Client: The target is a PTS EIIB type-1 domain-containing protein, with this sequence: MSQAQQIVDALGGFDNIVEIEPCITRLRCELEDASVVDEAALKSAGAHGVLVMGDTVQVIVGPNADNISEDIEDLR

The starting antibody Fv, numbered sequentially along each chain, is: VH: EVQLVESGGGLVQPGGSLRLSCAASGFTISTYAVHWVRQAPGKGLEWVAGIIPYQGRTYYADSVKGRFTISADTSKNTAYLQMNSLRAEDTAVYYCARGKPRQRRIFDYWGQGTLVTVSS VL: DIQMTQSPSSLSASVGDRVTITCRASQDIDDYLAWYQQKPGKAPKLLISWANTLESGVPSRFSGSGSGTDFTLTISSLQPEDFATYYCQQTLNKSPTFGQGTKVEIK

A model of the two together, with the target as the first chain:
Amino acid sequence: MSQAQQIVDALGGFDNIVEIEPCITRLRCELEDASVVDEAALKSAGAHGVLVMGDTVQVIVGPNADNISEDIEDLR
Amino acid sequence: EVQLVESGGGLVQPGGSLRLSCAASGFTISTYAVHWVRQAPGKGLEWVAGIIPYQGRTYYADSVKGRFTISADTSKNTAYLQMNSLRAEDTAVYYCARGKPRQRRIFDYWGQGTLVTVSS
Amino acid sequence: DIQMTQSPSSLSASVGDRVTITCRASQDIDDYLAWYQQKPGKAPKLLISWANTLESGVPSRFSGSGSGTDFTLTISSLQPEDFATYYCQQTLNKSPTFGQGTKVEIK
């Protein structure tokens, strides 16, 4: 399972993901329901940190954020 | 050139209904979020509703939930706001606004607004 | 609901002045903040996204700063065309909210 697919699954799948925007070292994710986020799974997929703020989640993935975002978009 | 043109505003009695239209040109609304934002006379901005047509997702401010319905007709490149059970506090200029790509809660283009007056 | 409080409510300044407008969020919103300019009788215009990113076509005299709960819009050298009301907006959650506005008048 790719890193991109692992991240999508940990965010609750594409039905839960409204948008993802890469920003430097972070994926800025808008979710329908942030309570289903699996932080342990995100860290196992390579996240250095996870910040949940209301219905948004920032996933700190490091300098490959742009590439990871593109890989996620390719899975749609 | 991106443009949004609102229409359908007017004078309506309390308890009445109105349907606003937001005709888009220069972009295809099916791939963007579209929002309604209102401004009561002499007051600030208040977000009302949003739609993401491609995803079939709609969102409403608590103040209008159950009374207003946002929709889109992608074949006409037009969004709508059906306003029912109108009250005096709904009196405002209603703007249509486009959400930025991948940043849908940031509004990069706005229409000119249409005035809705709810008065006995 | 995330409340956005702007100050001052209004100000008067001269052409060439440095003008600072502040915006405070009722909770941490990181950098999920936009600034808009609205001239009388016109729709709002987006100036700044993500607290500090200047939108295309916006003059470089406009800048934004801050994160968390405290944010600032700065006009480094006020011009006559900058007479307007300025709004901040949080973009963090499904119910975006605006500050009450700051009216800037040219002396």

Consultant: All structures and binding changes here come from a computational model assessing predicted interfaces, not from measurement.

Client: What does valine in place of light-chain Leu92, in CDR-L3, do?

Consultant: It is predicted to be harmless. Leucine rests against the target's Met53 and Thr56. The shorter valine gives that up, but its backbone hydrogen-bonds to target Asp55, and light-chain Tyr32 reaches Met53, perhaps compensating. The baseline stays.

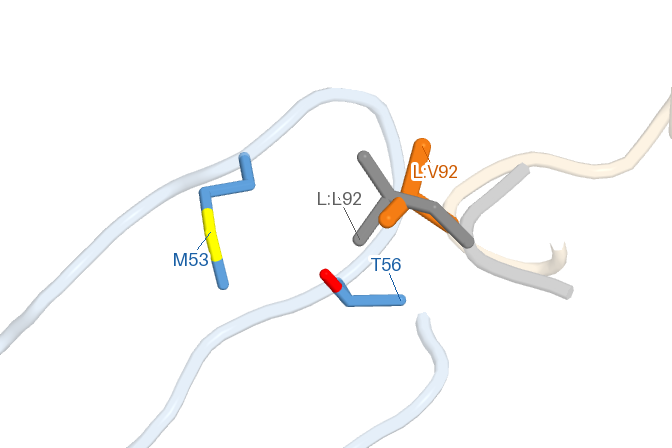
Valine in place of light-chain Leu92 near target Met53 and Thr56, with the old side chain gray, the new orange and the target blue. Throughout, dashed lines are the polar contacts of just the one model drawn; the text goes by what most predictions agree on, which may be fewer bonds.

Client: How about lysine for heavy-chain Arg57, asparagine for heavy-chain Tyr59 and proline for light-chain Asp28?

Consultant: Predicted affinity is far lower, with no reliable placement on the target. In the baseline, CDR-H2's Arg57 and Tyr59 both engage target Glu32, through a salt bridge and a hydrogen bond respectively, while Asp28 in CDR-L1 touches target Met53. Disturbing both Glu32 partners may be costly.

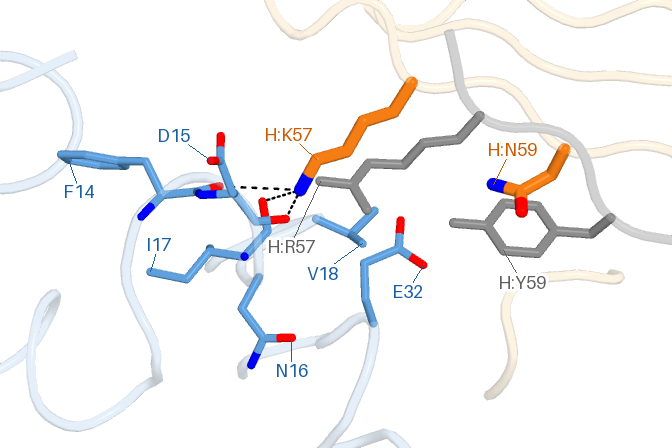
Lysine and asparagine in place of heavy-chain Arg57 and Tyr59, near target Asp15, Val18 and Glu32.

Client: And lysine for heavy-chain Arg57 with leucine for heavy-chain Tyr59 and arginine for light-chain Lys94?

Consultant: This comes out far behind in the prediction, and its position is uncertain. All three original residues contact target Glu32. Leucine lacks tyrosine's hydrogen-bonding hydroxyl, and lysine keeps arginine's charge without its broad guanidinium group, but no single mutation can be blamed.

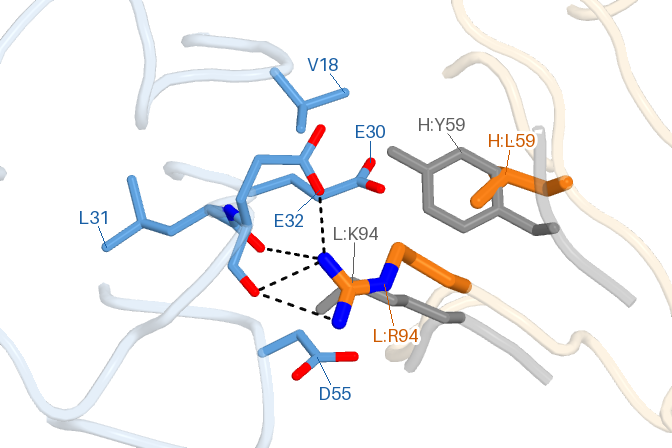
Arginine in place of light-chain Lys94 and leucine in place of heavy-chain Tyr59, near target Glu32 and Asp55.

Client: What about asparagine for heavy-chain Gln55, lysine for heavy-chain Arg102 and arginine for light-chain Lys94?

Consultant: The modelled interface deteriorates. In CDR-H2, the shorter asparagine loses glutamine's hydrogen bond to the target's Val18 backbone. In CDR-H3, Lys102 trades bonds to target Ile20 and Glu73 for contacts with Glu19 and Glu21. Arg94 keeps lysine's contacts and adds target Leu31, so the heavy-chain mutations seem the likelier cause.

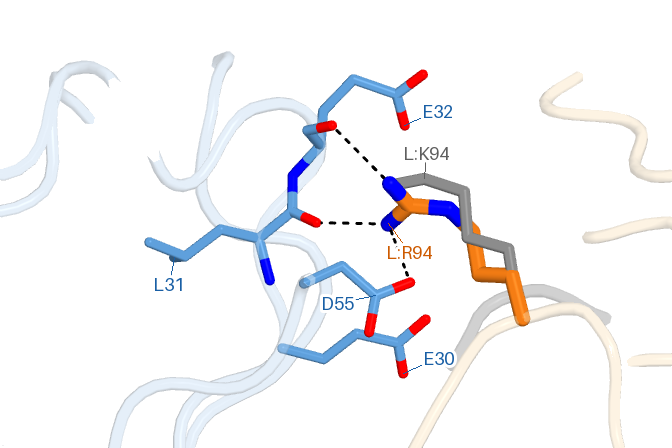
Arginine in place of light-chain Lys94, near target Leu31, Glu32 and Asp55.

Client: What happens with histidine in place of heavy-chain Arg104?

Consultant: It is expected to help, and becomes the baseline. This CDR-H3 residue still lies against target Glu19 and Glu30, but a hydrogen bond replaces its salt bridge to Glu30. Heavy-chain Arg57 also gains a bond to the target's Ile17 backbone. With neighboring Arg105 already pairing with Glu30, a compact polar ring may fit better than another long cation.

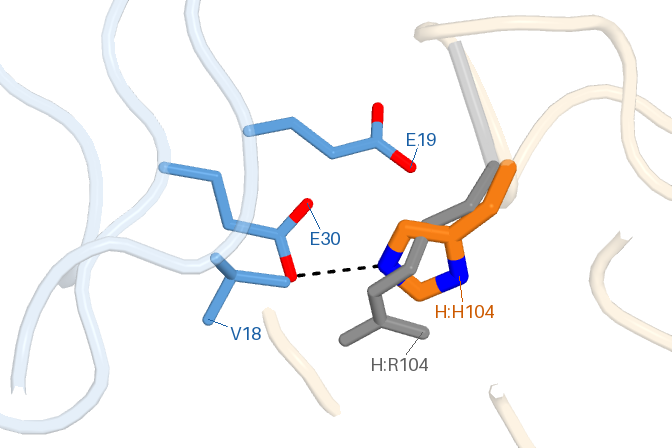
Histidine in place of heavy-chain Arg104, near target Glu19 and Glu30.

Client: And leucine in place of heavy-chain Arg57?

Consultant: Predicted affinity is lower. Leucine still touches target Val18 and Glu32, but cannot make the Glu32 salt bridge or the hydrogen bonds to the Asp15 and Ile17 backbone. Heavy-chain Tyr54 gains a bond to target Glu19, apparently too little to compensate.

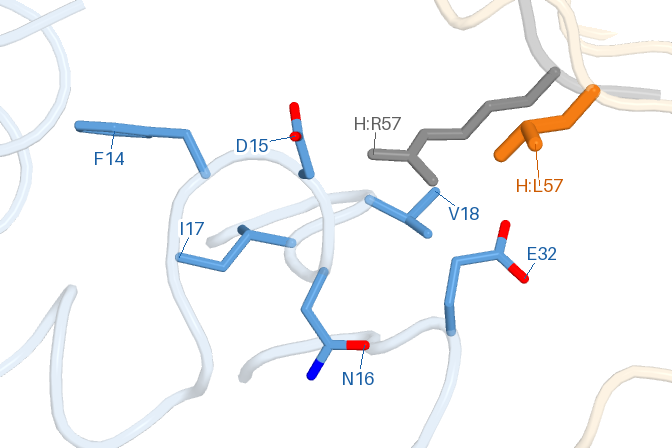
Leucine in place of heavy-chain Arg57, near target Asp15, Ile17, Val18 and Glu32.

Client: Suppose lysine replaces heavy-chain Pro101, serine replaces heavy-chain Gln103 and arginine replaces light-chain Lys94?

Consultant: The prediction is about level, so the baseline stands. In CDR-H3, position 101 has no lasting target contact either way, and Ser103 keeps glutamine's hydrogen bonds to target Glu19 and Glu21. Arg94 reproduces lysine's salt bridges to target Glu32 and Asp55.

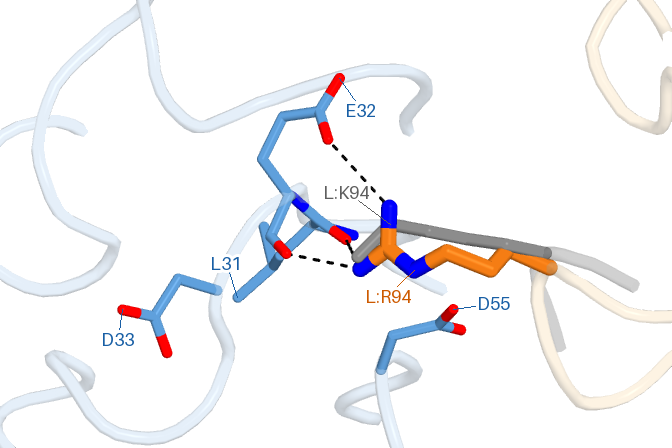
Arginine in place of light-chain Lys94, near target Glu32 and Asp55.

Client: What of glutamate for heavy-chain Tyr59, tyrosine for heavy-chain Arg102 and tryptophan for light-chain Asn93?

Consultant: That is predicted to be very harmful, leaving no dependable arrangement to inspect. The original residues meet target Glu32, Glu21 and, marginally, Asp55, respectively. Adding negative charge and removing positive charge plausibly suits this acidic surface poorly, and tryptophan could crowd CDR-L3.

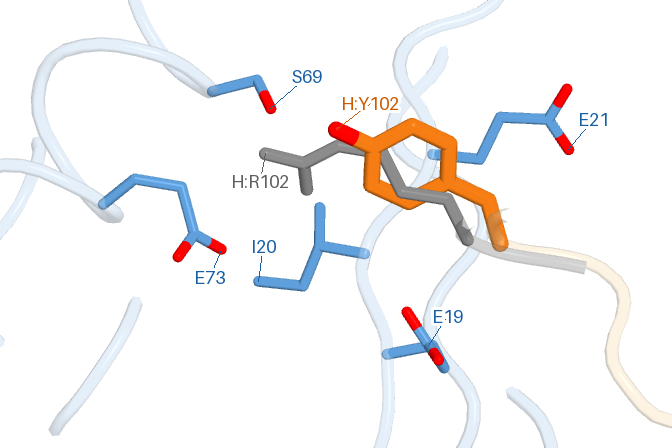
Tyrosine in place of heavy-chain Arg102, near target Glu19, Glu21 and Glu73.

Client: And valine for heavy-chain Tyr59, with phenylalanine for light-chain Leu92 and histidine for light-chain Asn93?

Consultant: It falls far behind in the prediction, without a trustworthy docking position. Valine cannot supply tyrosine's hydrogen bond to target Glu32, and the two rings add bulk near target Met53, Asp55 and Thr56. Either could matter.

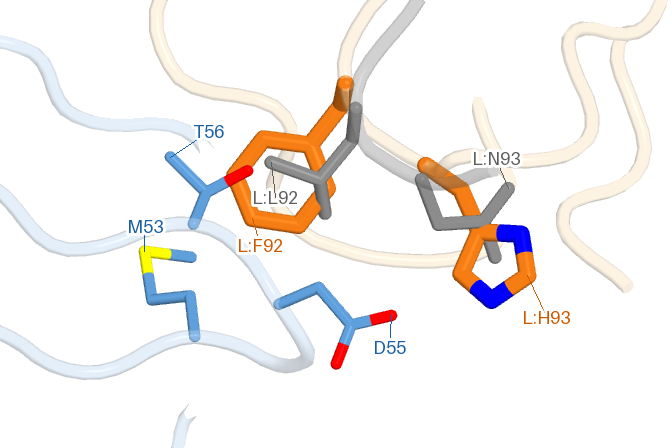
Phenylalanine and histidine in place of light-chain Leu92 and Asn93, near target Met53, Asp55 and Thr56.

Client: How does threonine fare in place of light-chain Leu92?

Consultant: Predicted affinity is essentially unchanged, and the baseline stays. Like valine earlier, threonine swaps contact with target Met53 and Thr56 for a backbone bond to Asp55. A few heavy-chain contacts also slip. Leucine's full length appears dispensable.

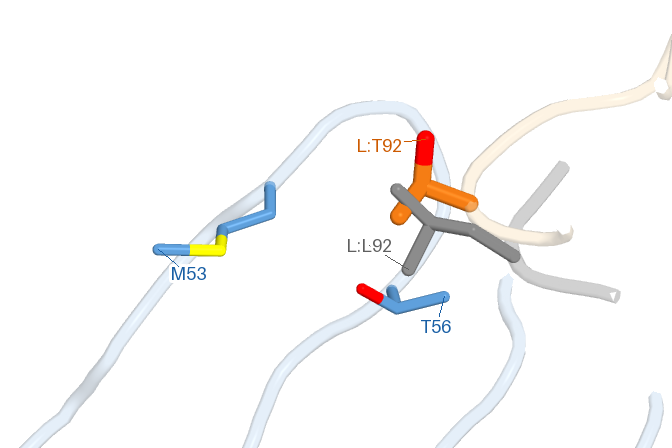
Threonine in place of light-chain Leu92, near target Met53 and Thr56.

Client: What about asparagine at both heavy-chain Arg57 and His104, plus threonine for light-chain Tyr32?

Consultant: The modelled interface deteriorates sharply, and the antibody's placement becomes unclear. Asparagine cannot make Arg57's salt bridge to target Glu32 and may not reproduce His104's fit against Glu19 and Glu30. Tyr32, in CDR-L1, only grazes the target, which makes it a less obvious suspect.

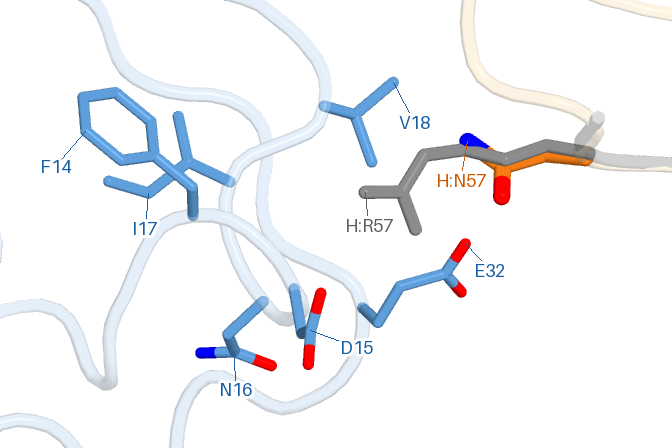
Asparagine in place of heavy-chain Arg57, overlaid on the baseline's pose near target Asp15, Ile17 and Glu32.

Client: And, in the light chain, tyrosine for Thr91, valine for Leu92 and arginine for Lys94?

Consultant: This comes out ahead in the prediction, and all three CDR-L3 mutations carry forward. Val92 retains contact with target Met53 and Thr56 and adds a backbone bond to Thr56. Arg94 keeps the Glu32 and Asp55 salt bridges and also reaches the target's Leu31 backbone, while light-chain Asp30 gains a salt bridge to target Arg26. Tyr91 makes no stable target contact but might shape the loop. The credit belongs to the combination.

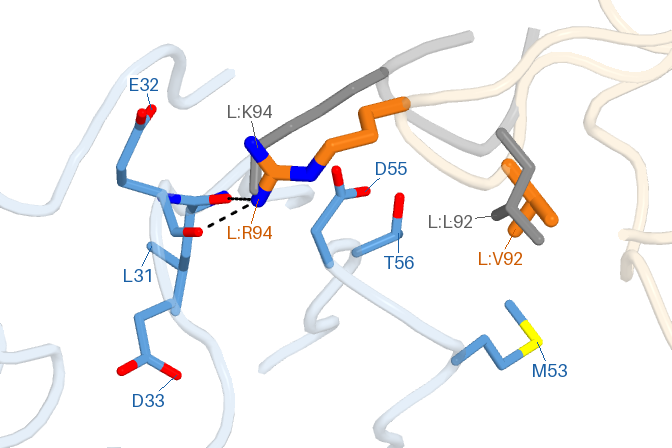
Arginine and valine in place of light-chain Lys94 and Leu92, near target Leu31, Glu32, Met53, Asp55 and Thr56.

Client: What does lysine in place of heavy-chain Pro101 do alone?

Consultant: It is expected to make little difference, so proline stays. Neither residue holds a contact with the target, and the added charge seemingly finds no partner.

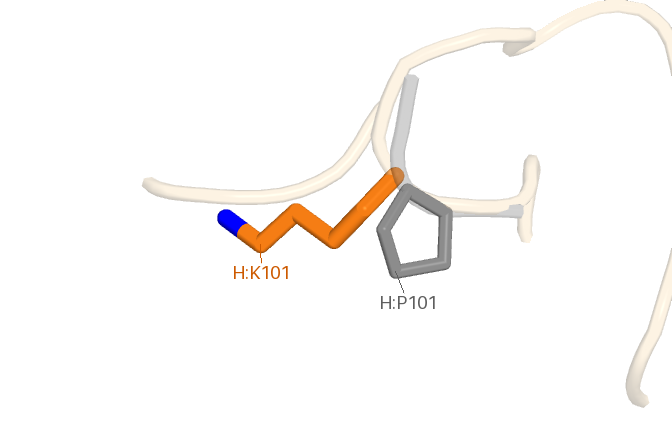
Lysine in place of heavy-chain Pro101, with no target residue near enough to draw.

Client: How about arginine for Tyr54, leucine for Arg57 and histidine for Tyr59, all heavy-chain?

Consultant: Predicted affinity is much lower. Arg54 loses tyrosine's faint contact with target Glu19. Leu57 merely touches target Glu32, without arginine's salt bridge or backbone bonds. His59 preserves the hydrogen bond to Glu32 but not tyrosine's close packing, suggesting that this bond alone cannot anchor CDR-H2.

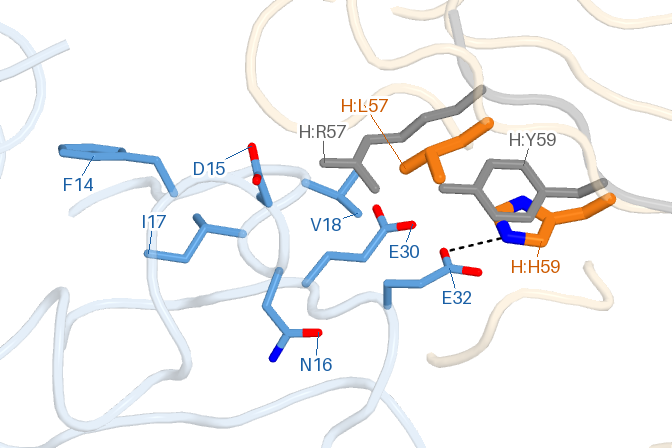
Leucine and histidine in place of heavy-chain Arg57 and Tyr59, near target Asp15, Val18 and Glu32.

Client: And arginine for heavy-chain Lys100, lysine for heavy-chain Pro101 and proline for light-chain Ser95?

Consultant: The modelled interface improves, making this the baseline. Lys101 just brushes target Glu19, and the other two make no lasting target contact, so their own contacts don't explain the gain. Elsewhere, heavy-chain Arg105 bonds to target Thr56, and light-chain Asp28 and Asn93 settle against target Met53 and Gly54. The mutations may adjust the shapes of CDR-H3 and CDR-L3.

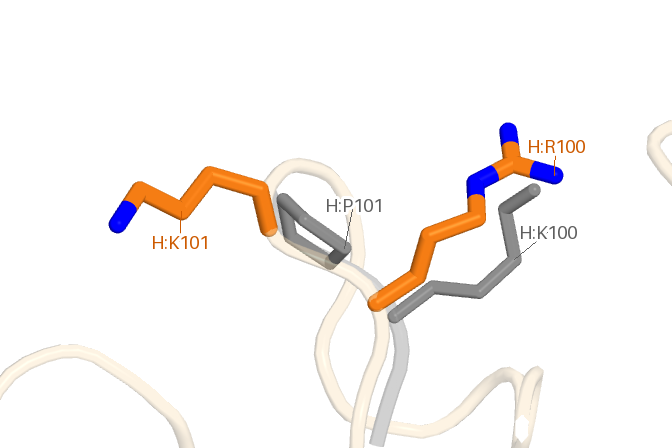
Lysine and arginine in place of heavy-chain Pro101 and Lys100, with no target residue near enough to draw.

Client: What about serine for heavy-chain Arg57, tyrosine for light-chain Trp50 and histidine for light-chain Arg94?

Consultant: This is expected to hurt badly, and no convincing complex emerges. It removes the arginines that pair with target Glu32, Glu30 and Asp55, and shrinks the CDR-L2 ring lying against target Arg28. Losing positive charge at both sites is a plausible cause.

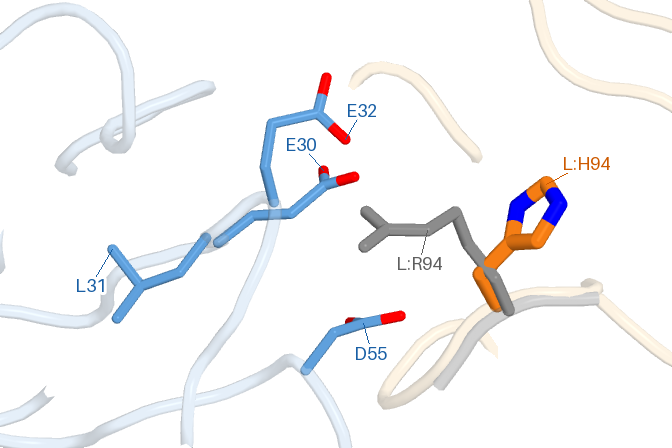
Histidine in place of light-chain Arg94, overlaid on the baseline's pose near target Glu30, Glu32 and Asp55.

Client: And tyrosine in place of heavy-chain Arg57?

Consultant: It comes out behind in the prediction. Tyrosine keeps contact with target Val18 and Glu32 and the bond to the Asp15 backbone, but loses the Ile17 bond and the Glu32 salt bridge. Bulk and a hydroxyl apparently cannot stand in for a charged guanidinium.

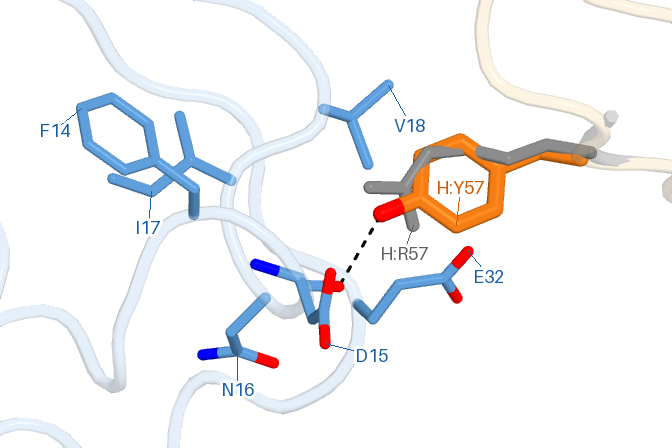
Tyrosine in place of heavy-chain Arg57, near target Asp15, Ile17, Val18 and Glu32.

Client: What of glutamine for heavy-chain Arg57, lysine for heavy-chain Arg105 and threonine for light-chain Asp30?

Consultant: The set is predicted to be harmful. Gln57 loses hold of the target. Lys105 keeps the salt bridge to target Glu30 but drops Asp55 and Thr56. Thr30, in CDR-L1, still touches target Met53 but loses aspartate's bonds to Arg26 and Gln58. Each loss may contribute.

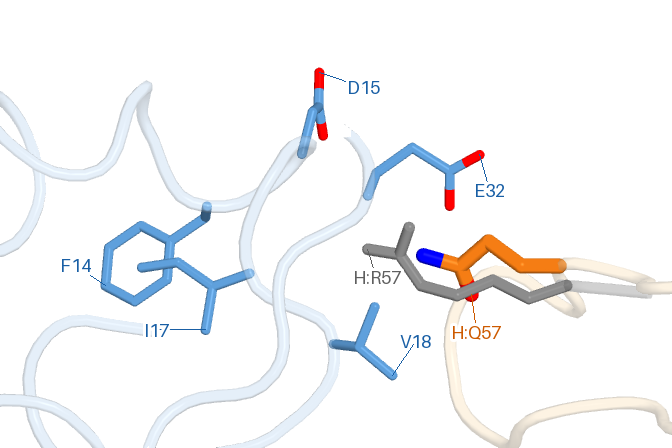
Glutamine in place of heavy-chain Arg57, near target Asp15, Val18 and Glu32.

Client: Which design is best overall?

Consultant: The one with heavy-chain Arg100, Lys101 and His104 and light-chain Tyr91, Val92, Arg94 and Pro95. It comes out far ahead of the start, with a confidently predicted interface.

Its sequence is: VH: EVQLVESGGGLVQPGGSLRLSCAASGFTISTYAVHWVRQAPGKGLEWVAGIIPYQGRTYYADSVKGRFTISADTSKNTAYLQMNSLRAEDTAVYYCARGRKRQHRIFDYWGQGTLVTVSS VL: DIQMTQSPSSLSASVGDRVTITCRASQDIDDYLAWYQQKPGKAPKLLISWANTLESGVPSRFSGSGSGTDFTLTISSLQPEDFATYYCQQYVNRPPTFGQGTKVEIK

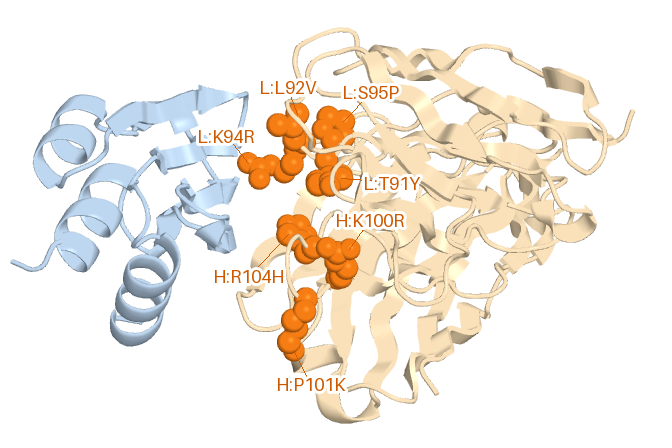
The final complex, with the target pale blue, the binder pale orange and the mutated side chains as orange spheres.

Client: So what does this target want from a binder?

Consultant: The predictions favor positive and hydrogen-bonding side chains facing its acidic Glu30, Glu32 and Asp55. That means arginine at heavy-chain 57 and 105 and light-chain 94, with heavy-chain Tyr59 on Glu32. More charge isn't always preferred, since histidine outdoes arginine at heavy-chain 104. Heavy-chain Gln55 and Gln103 add hydrogen bonds at target Val18 and Glu19.

The target's basic Arg26 and Arg28 are met by light-chain Asp30, Asp31 and Trp50, though these are little tested. A modest side chain suffices at light-chain 92, beside target Met53 and Thr56, and loop residues outside the contact surface may help in combination.

Above all, the predictions argue against replacing heavy-chain Arg57, as every variant that does so falls behind. Changing heavy-chain Tyr59 also looks risky, although it is only ever changed alongside other residues.